# Case study: a minibinder against 5-formyltetrahydrofolate cyclo-ligase

Target, 5-formyltetrahydrofolate cyclo-ligase from Alphaproteobacteria: MQCQDTSAGVELIRHFPAVQFRGASIGGYWPLSGEINICPLMQALQNGGHCIGLPRILGPELPLEFRLWTQGGELYPGPFKTLQPASTKPVIIPELVLVPLLAFTADGARLGYGGGYYDRTIECLRRNHNVFACGVAYAGQETANLPTEAHDVSLDAILTQDYFKAFS

Starting minibinder, 85 residues: MRRDFRKAEFIALLIRDRYGKPGSGRPAAIQSARALGEFMKRQFADDPELVEAAEELERLARERVSDEELRRAAERFLRLLRSRR

Modelled complex:
Amino acid sequence: MQCQDTSAGVELIRHFPAVQFRGASIGGYWPLSGEINICPLMQALQNGGHCIGLPRILGPELPLEFRLWTQGGELYPGPFKTLQPASTKPVIIPELVLVPLLAFTADGARLGYGGGYYDRTIECLRRNHNVFACGVAYAGQETANLPTEAHDVSLDAILTQDYFKAFS
Amino acid sequence: MRRDFRKAEFIALLIRDRYGKPGSGRPAAIQSARALGEFMKRQFADDPELVEAAEELERLARERVSDEELRRAAERFLRLLRSRR
């Protein structure tokens, strides 16, 4: 019998530090195939009063723009098989950005998908705002080492189905 | 070399070595294989044989082939990649 790991996404809720981020505007993402399913987490956060934004890709080398998303809201095809909100939705300036990744290290380095979108986005947002970068992944995506020439922005924390860990 | 062979190799090793791990192996392999396909198309467009090998690996990850078949496909990709250094 095939057992999909659908509970892993629900377990993110248990480990999310709700008090730390009470009331925060949150930049989420629509999970691609293979990524831990953060949709239950985003729904729970929205039910708890958080504004949730999903990213739009505006072009190569540009930061992501987060637009308001509500559960059941229509999403449209974007680059790289992503789904994104309509350009008519309000812009959200997130205080917490949930970051998808391929791998992370015990000290908060990450390997992203190679487009640099989250790096540019976090750098851009941080010019005028405090932005917390939390990677979201399966615990098994931890690795001992990453390629030495990675230029990805380091994570402030990682959230997995098993734990939440802030990096110093 | 200008093309990022180390990053391509690292992603391929994630596919080979993560696959079969309890709890997250196949989803992580699917995720990494998709990323490798996109990375190779972007960084190695002038080597269509490598790009095709990465796309084949991506297809096998999605098609629920056996763990060993996927591992062998990742090994084949790694050998081809290393031959181009």
């Amino acid at each position: 019998m095939q057992c999909q790991d659908t509970s892993a996404g629900v377990e993110l809720i248990r480990h999310f530090p709700a008090v730390q981020f009470r009331g925060a505007s949150i930049g989420g993402y629509w999970p691609l195939s293979g990524e831990i399913n953060i949709c239950p987490l985003m729904q729970a956060l929205q039910n708890g009063g958080h504004c949730i934004g999903l990213p739009r890709i505006l072009g190569p080398e540009l930061p992501l723009e987060f637009r308001l998303w509500t559960q059941g809201g229509e999403l449209y095809p974007g680059p790289f098989k992503t789904l994104q909100p309509a350009s008519t939705k309000p812009v959200i300036i997130p205080e917490l950005v949930l970051v998808p990744l391929l791998a992370f290290t015990a000290d908060g380095a990450r390997l992203g998908y190679g487009g640099g979108y989250y790096d540019r986005t976090i750098e851009c947002l941080r010019r005028n705002h405090n932005v917390f970068a939390c990677g979201v992944a399966y615990a098994g995506q931890e690795t001992a080492n990453l390629p030495t020439e990675a230029h990805d922005v380091s994570l402030d924390a990682i959230l997995t189905q098993d734990y939440f860990k802030a990096f110093s | 070399m200008r093309r990022d062979f180390r990053k391509a190799e690292f992603i391929a090793l994630l596919i080979r070595d993560r696959y079969g791990k309890p709890g997250s192996g196949r989803p992580a392999a699917i995720q990494s294989a998709r990323a490798l396909g996109e990375f190779m198309k972007r960084q190695f467009a002038d080597d269509p044989e490598l790009v095709e090998a990465a796309e084949e690996l991506e297809r096998l990850a999605r098609e629920r082939v056996s763990d060993e078949e996927l591992r062998r496909a990742a090994e084949r990709f790694l050998r081809l990649l290393r031959s181009r250094r």

The binder approaches the site mainly with its first two helices. Helix 1 faces target L102, L111, Q141 and the N145 to P147 loop. Helix 2 runs past the target's L32 to E35 loop, F80, L102, Y113, G114, Y138 and Q141. Nothing here is measured; every structure and effect is predicted.

Each round mutates the current lead, the best design so far, and is compared with it. Mutated residues always belong to the binder.

## Round 1: R6->A

R6, in helix 1, only grazes target P147 and T148. As far as binding the target goes, R6->A is predicted to be neutral. Alanine makes no lasting contact, so the arginine probably contributes little. The starting design remains the lead.

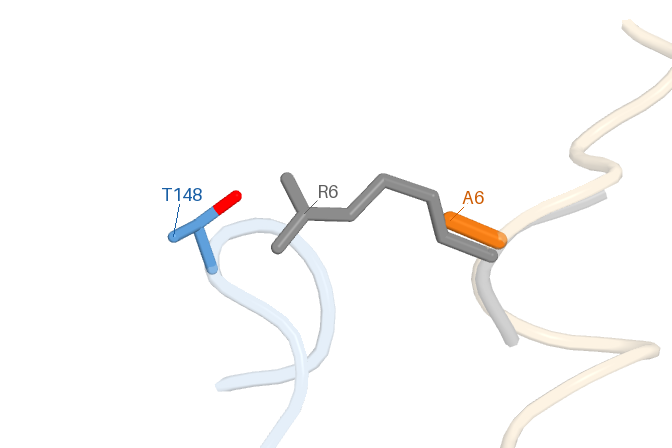
R6->A beside target T148, with the old side chain gray, the new one orange and target residues blue. In every panel, a dashed line is a polar contact in that particular model; only those that persist from model to model count as bonds in the text.

## Round 2: G23->R

G23, in the loop before helix 2, brushes target Y138. G23->R is worth a look, because this large side chain doesn't move predicted binding. Arginine also just brushes Y138, apparently finding no partner for its charge. Glycine stays.

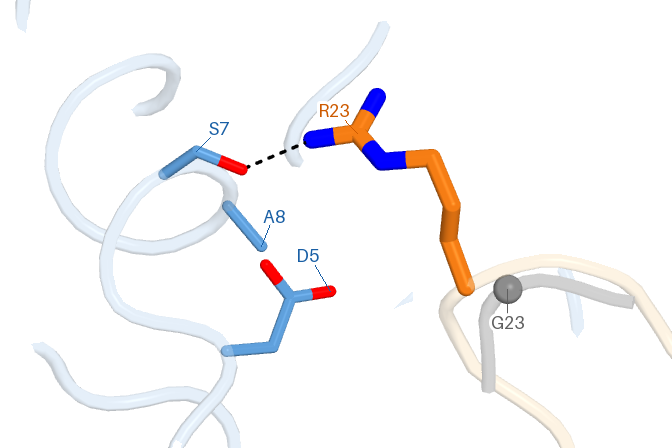
G23->R with target D5, S7 and A8.

## Round 3: D4->N + I15->T + A28->I

D4 lies near the like charge of target E149, I15 in helix 1 has no regular target contact, and A28 in helix 2 skims target G34. When binding is modelled for this variant, the result is a gain over the current lead.

I28 now rests against target Y138, G140 and Q141. N4 sheds the negative charge near E149, and T15 stays clear of the target. Added nonpolar contact and reduced repulsion are both plausible causes, which this round cannot separate. All three mutations are carried forward.

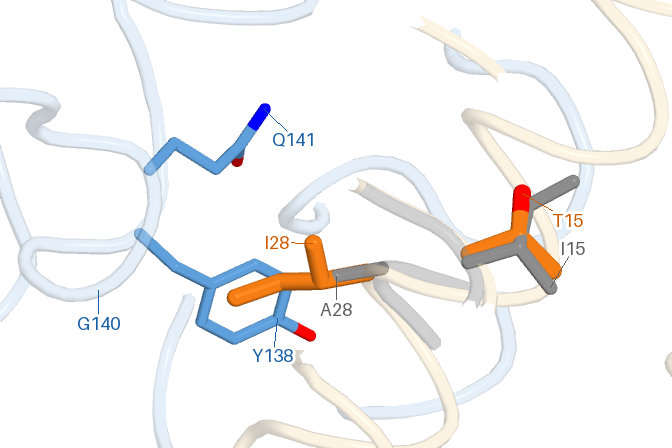
A28->I and I15->T with target Y138, G140 and Q141.

## Round 4: R6->Q

In the current lead, R6 forms a hydrogen bond to target T148 and a salt bridge with E149. For binding to the target, R6->Q is computed to be neutral. Glutamine loses both interactions and merely grazes T148. Exposed polar pairs compete with water, which may explain why these count for so little. R6 stays.

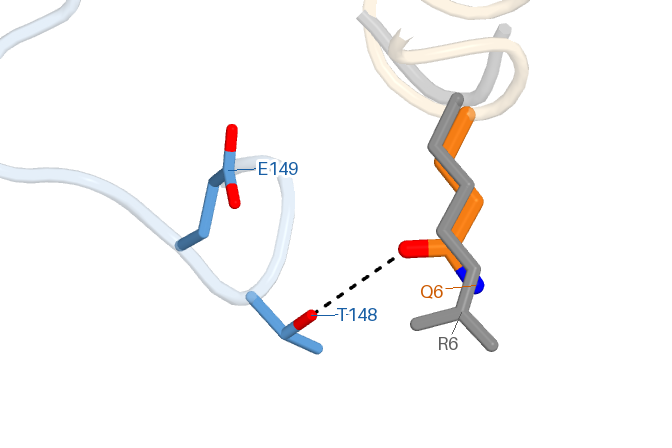
R6->Q with target T148 and E149.

## Round 5: P27->E

P27, early in helix 2, lies against target G34 and Y138. As far as predicted binding goes, P27->E is beneficial.

Glutamate touches the same residues, while binder R42 settles against target G114. The local contacts do not explain the gain. Replacing proline restores a backbone NH and may let the helix sit better. The variant becomes the lead.

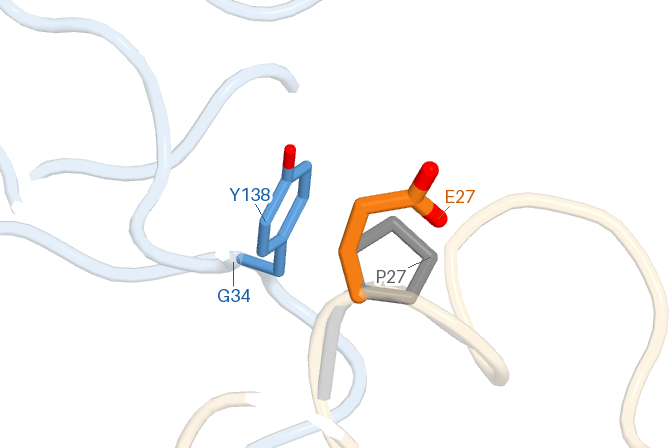
P27->E with target G34 and Y138.

## Round 6: R18->Q

R18, in helix 1, hydrogen bonds to the backbone of target G140 and E142. R18->Q is worth a look, because it improves predicted binding.

Glutamine keeps only the G140 bond, so added contact is not the explanation. A shorter, neutral side chain may reach that backbone at less cost in flexibility and desolvation. Q18 joins the lead.

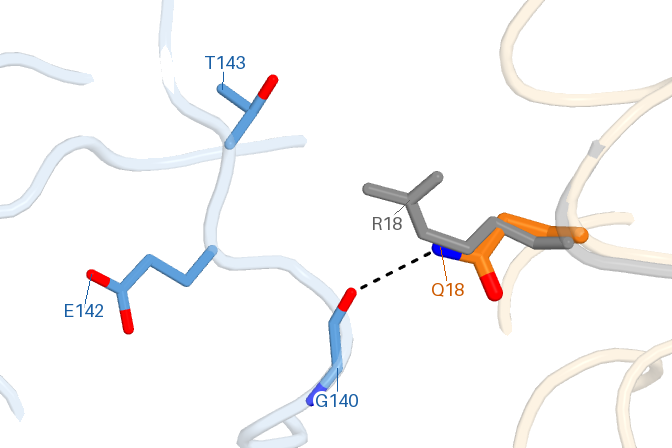
R18->Q with target G140, E142 and T143.

## Round 7: E27->K + Q31->K + E38->D

All three positions are in helix 2. E27 lies against target G34 and Y138, and E38 grazes F80. Q31 nestles among target G34, E35 and L102, hydrogen bonding to the G34 backbone and to Y113 and Q141. For this variant, the computed result is a large loss of binding relative to the current lead.

K31 bonds to target Y113 and the L101 backbone, but not to G34 or Q141. K27 scarcely reaches its neighbours, and D38 loses touch with the target. Binder I11, I30 and R34 also lose packing, although N4 gains a bond to target E149. Disruption of the Q31 network is a likely contributor, but no mutation is isolated. None is kept.

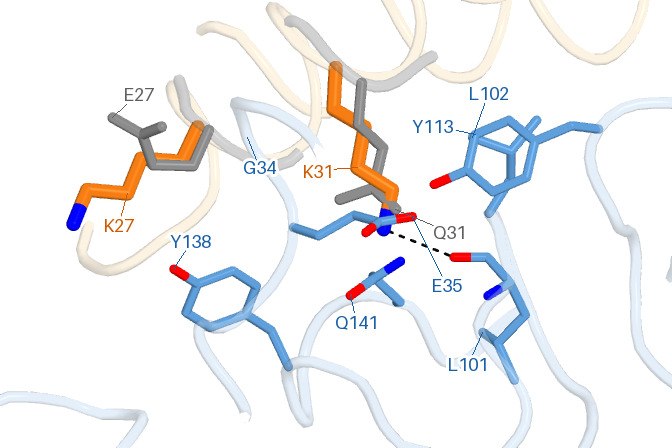
Q31->K and E27->K with target G34, E35, L102, Y113, Y138 and Q141.

## Round 8: K7->Y + S32->R + A35->S

K7 in helix 1 leans on target L111. In helix 2, S32 grazes target L102, while A35 sits against L102 and Y113. For binding to the target, the combination is predicted to be detrimental.

Y7 hydrogen bonds to the target backbone from G112 to G114, R32 bonds to the L102 backbone, and S35 retains alanine's neighbours. Binder E38 and R42 also gain contacts. However, F10 leaves target A103, Q18 loses its G140 bond, and Q31 loses its Y113 bond. The new contacts seem to displace more valuable ones, and the lead stands.

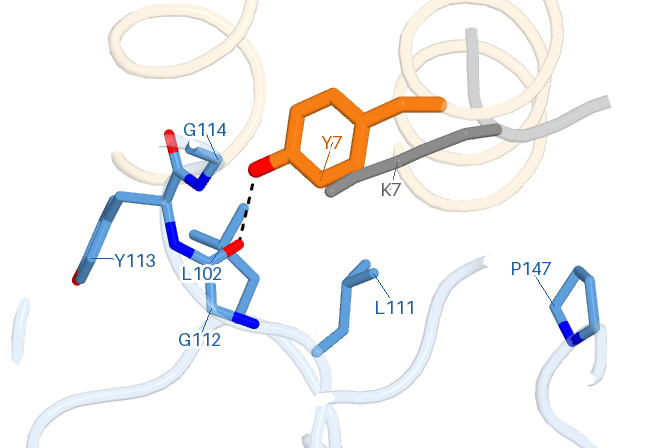
K7->Y with target L111, G112, Y113 and G114.

## Round 9: F10->W + E27->K + I30->R

F10, in helix 1, occupies a nonpolar patch formed by target A103, L111, L146 and P147. E27 touches target G34 and Y138, and I30 in helix 2 also meets G34. As far as binding goes, these mutations together are expected to be strongly detrimental.

W10 covers the same patch and adds target T143, but K27 and R30 both give up close packing with G34. The weakened hold on that loop may be responsible, though the bulkier ring cannot be ruled out. All three are dropped.

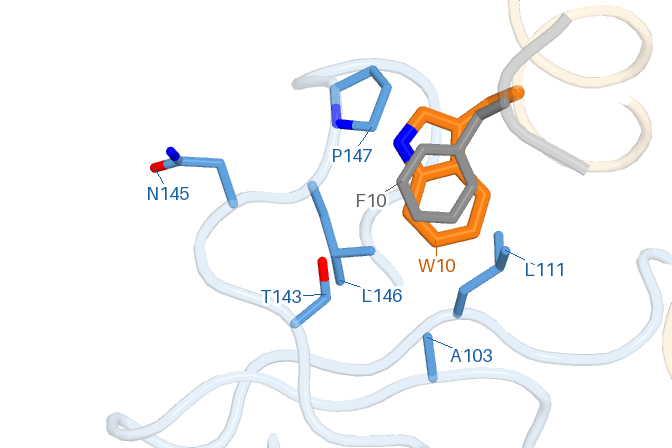
F10->W with target A103, L111, T143, L146 and P147.

## Round 10: Q31->E

Q31 links the target's G34 backbone, Y113 and Q141 through hydrogen bonds. Q31->E is worth a look, because it severely impairs predicted binding with almost no change in shape.

Glutamate keeps the Y113 bond, loses those to G34 and Q141, and puts negative charge beside target E35. Binder I30 and R34 also lose contacts with that loop. An amide both donates and accepts hydrogen bonds, whereas a carboxylate only accepts, so this position probably needs the amide's dual role. Q31 is retained.

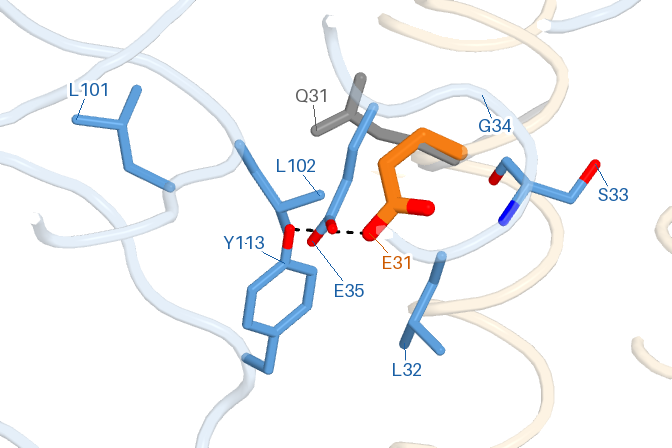
Q31->E with target G34, E35, L102 and Y113.

## Round 11: I28->V

I28 spans target Y138, G140 and Q141. Modelled binding for I28->V shows a loss relative to the current lead.

Valine, one carbon smaller, still meets Y138 and Q141 but no longer G140. Isoleucine's reach appears to matter, supporting a role for A28->I in round 3. I28 stays.

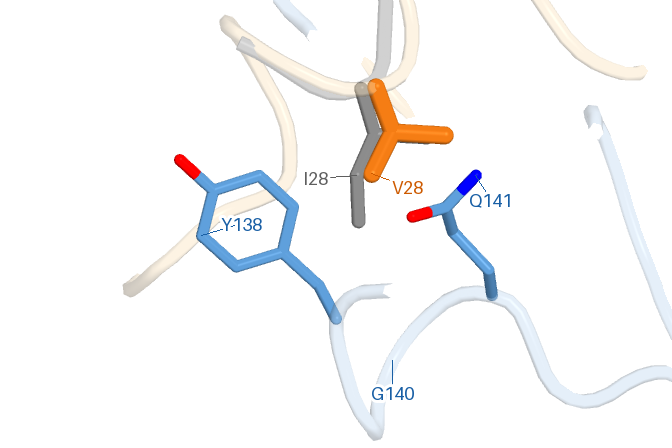
I28->V with target Y138, G140 and Q141.

## Round 12: F10->Y + Q31->R + R42->A

F10 sits in its nonpolar patch and Q31 in its hydrogen bond network. R42, in helix 2, bonds to the target Y113 backbone and lies along G114. For predicted binding, this combination is detrimental.

Y10 trades contact with target A103 for hydrogen bonds to T143 and the N145 backbone. R31 forms a salt bridge with target E35 but lacks glutamine's hydrogen bonds, and A42 falls away from the target. Binder I30, R34 and A35 each lose a contact, though R34 picks up the target F80 backbone. The new polar interactions apparently cannot cover these losses, whose individual weights are unknown. The lead is unchanged.

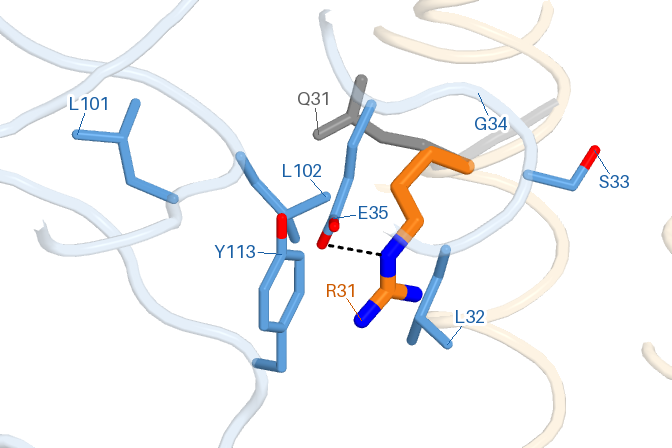
Q31->R with target L32, G34, E35 and Y113.

## Round 13: M1->Q + F10->L + R34->M

M1 makes no lasting target contact, and F10 covers target A103, L111, L146 and P147. R34, in helix 2, rests on target L32 and bonds to the S33 backbone. As far as binding the target goes, this set is computed to be highly detrimental.

L10 reaches only P147. M34 touches L32 and S33 without the hydrogen bond, and Q1 remains out of contact. New contacts from binder K7, F39 and R42 do not compensate. An underfilled patch and the missing bond are both plausible causes. The set is discarded.

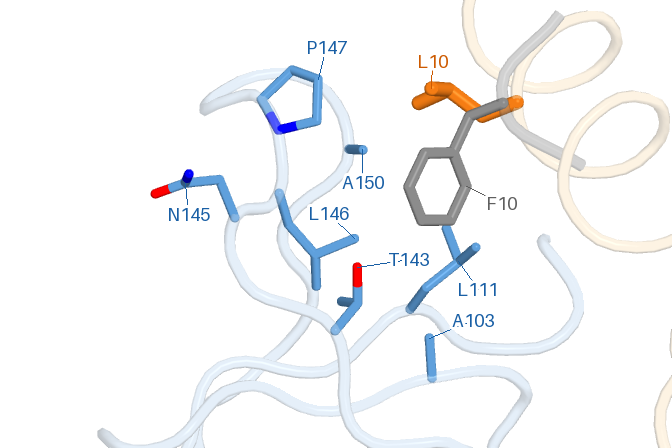
F10->L with target A103, L111, L146 and P147.

## Round 14: S32->P

Binder S32, within helix 2, lightly touches target L102. S32->P is worth a look, because it sharply impairs predicted binding.

Proline presses on L102, but the whole binder shifts. I11 leaves target L102, S24 leaves Y138 and Q18 loses its G140 bond, while binder L14 and Q31 find new contacts. Lacking a backbone NH, proline probably distorts the helix right beside Q31. Serine stays.

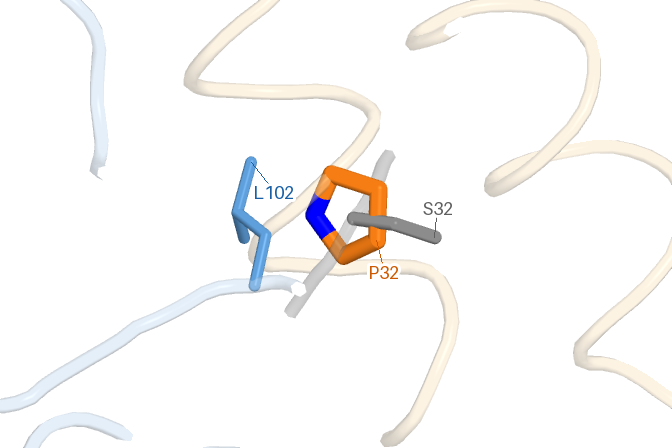
S32->P with target L102.

## Round 15: R64->S

R64, in a loop, brushes target Q4. For R64->S, the prediction is parity with the current lead in binding. Serine loses that faint contact, which suggests it is dispensable. The mutation is not adopted.

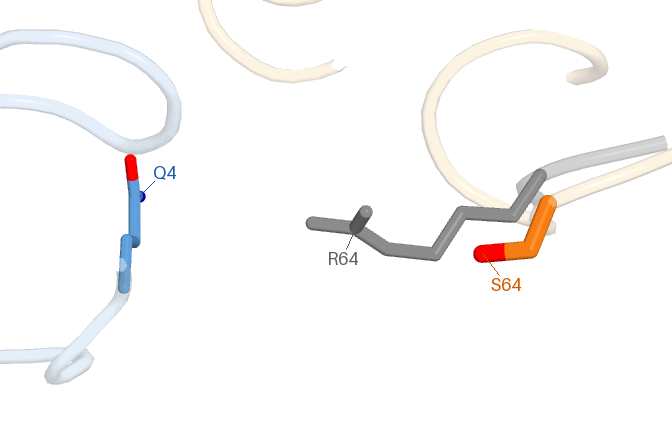
R64->S with target Q4.

## Round 16: Q18->H + E38->Y + R64->S

Q18 bonds to the target G140 backbone, while E38 and R64 graze target F80 and Q4, respectively. For binding to the target, the trio is predicted to be neutral.

H18 only skims G140, Y38 lies against F80, and S64 is out of contact. Binder I30 also meets target S33. Aromatic packing may offset the lost hydrogen bond, or both effects may be small. The lead holds.

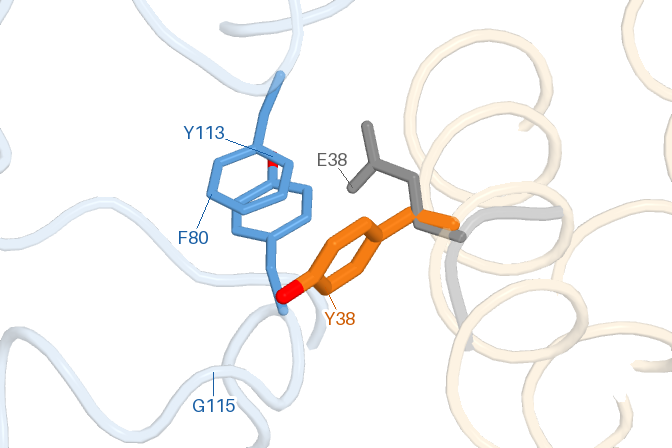
E38->Y with target F80, Y113 and G115.

## Round 17: Q18->V

Q18 reaches from helix 1 to hydrogen bond with the target G140 backbone. As far as modelled binding goes, Q18->V is detrimental.

Valine makes no persistent target contact, although binder I30 again meets target S33. A short, nonpolar side chain probably cannot bridge this gap, which arginine, glutamine and, marginally, histidine all reach across. Q18 stays.

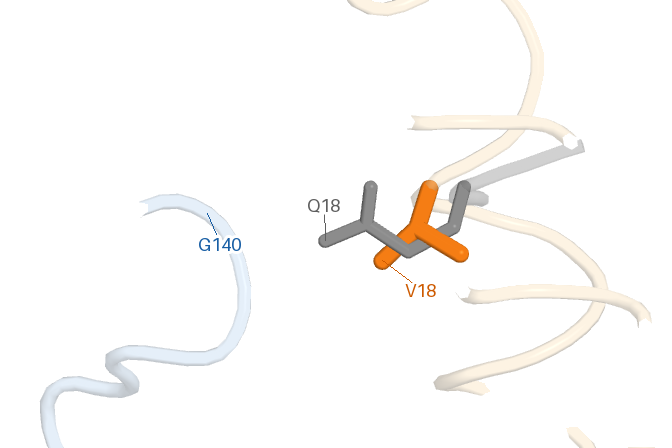
Q18->V with target G140.

## The best design

The best design is the lead from round 6, carrying D4->N + I15->T + R18->Q + P27->E + A28->I. It is predicted to bind far better than the starting design, and its interface is modelled with confidence.

Final sequence: MRRNFRKAEFIALLTRDQYGKPGSGREIAIQSARALGEFMKRQFADDPELVEAAEELERLARERVSDEELRRAAERFLRLLRSRR

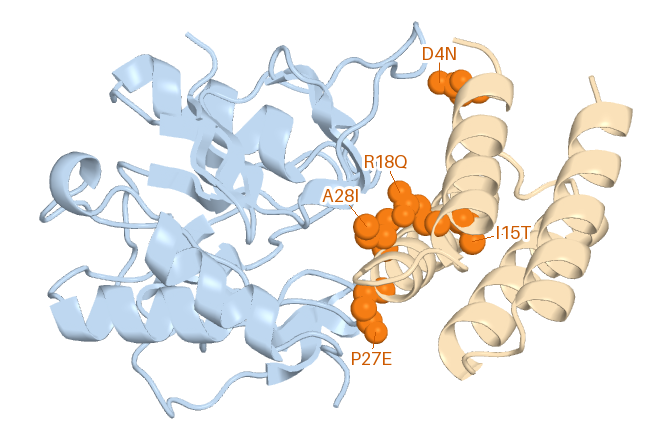
The final complex, with the target pale blue, the binder pale orange and side chains that differ from the start as orange spheres.

## What this target wants

On helix 2, the predictions favor glutamine at binder position 31, bonding to target G34, Y113 and Q141. Position 28 prefers isoleucine to valine against target Y138, G140 and Q141, and position 27 prefers glutamate to proline. Binder I30, R34, A35 and R42 complete this face, though none is tested alone.

On helix 1, the predictions favor glutamine at position 18, within reach of the target G140 backbone. F10 covers the nonpolar patch around target L111 and P147, supported by binder K7 and I11. Every variant replacing F10 fares worse, but always alongside other mutations. Positions 6, 23 and 64 tolerate the changes tried and offer no gain.

The predictions argue against charge at position 31, proline at 32, valine at 18 or 28 and, less certainly, positive charge at 27 and 30. They also warn against adding hydrogen bonds or salt bridges at the expense of the contacts that already seat the two helices.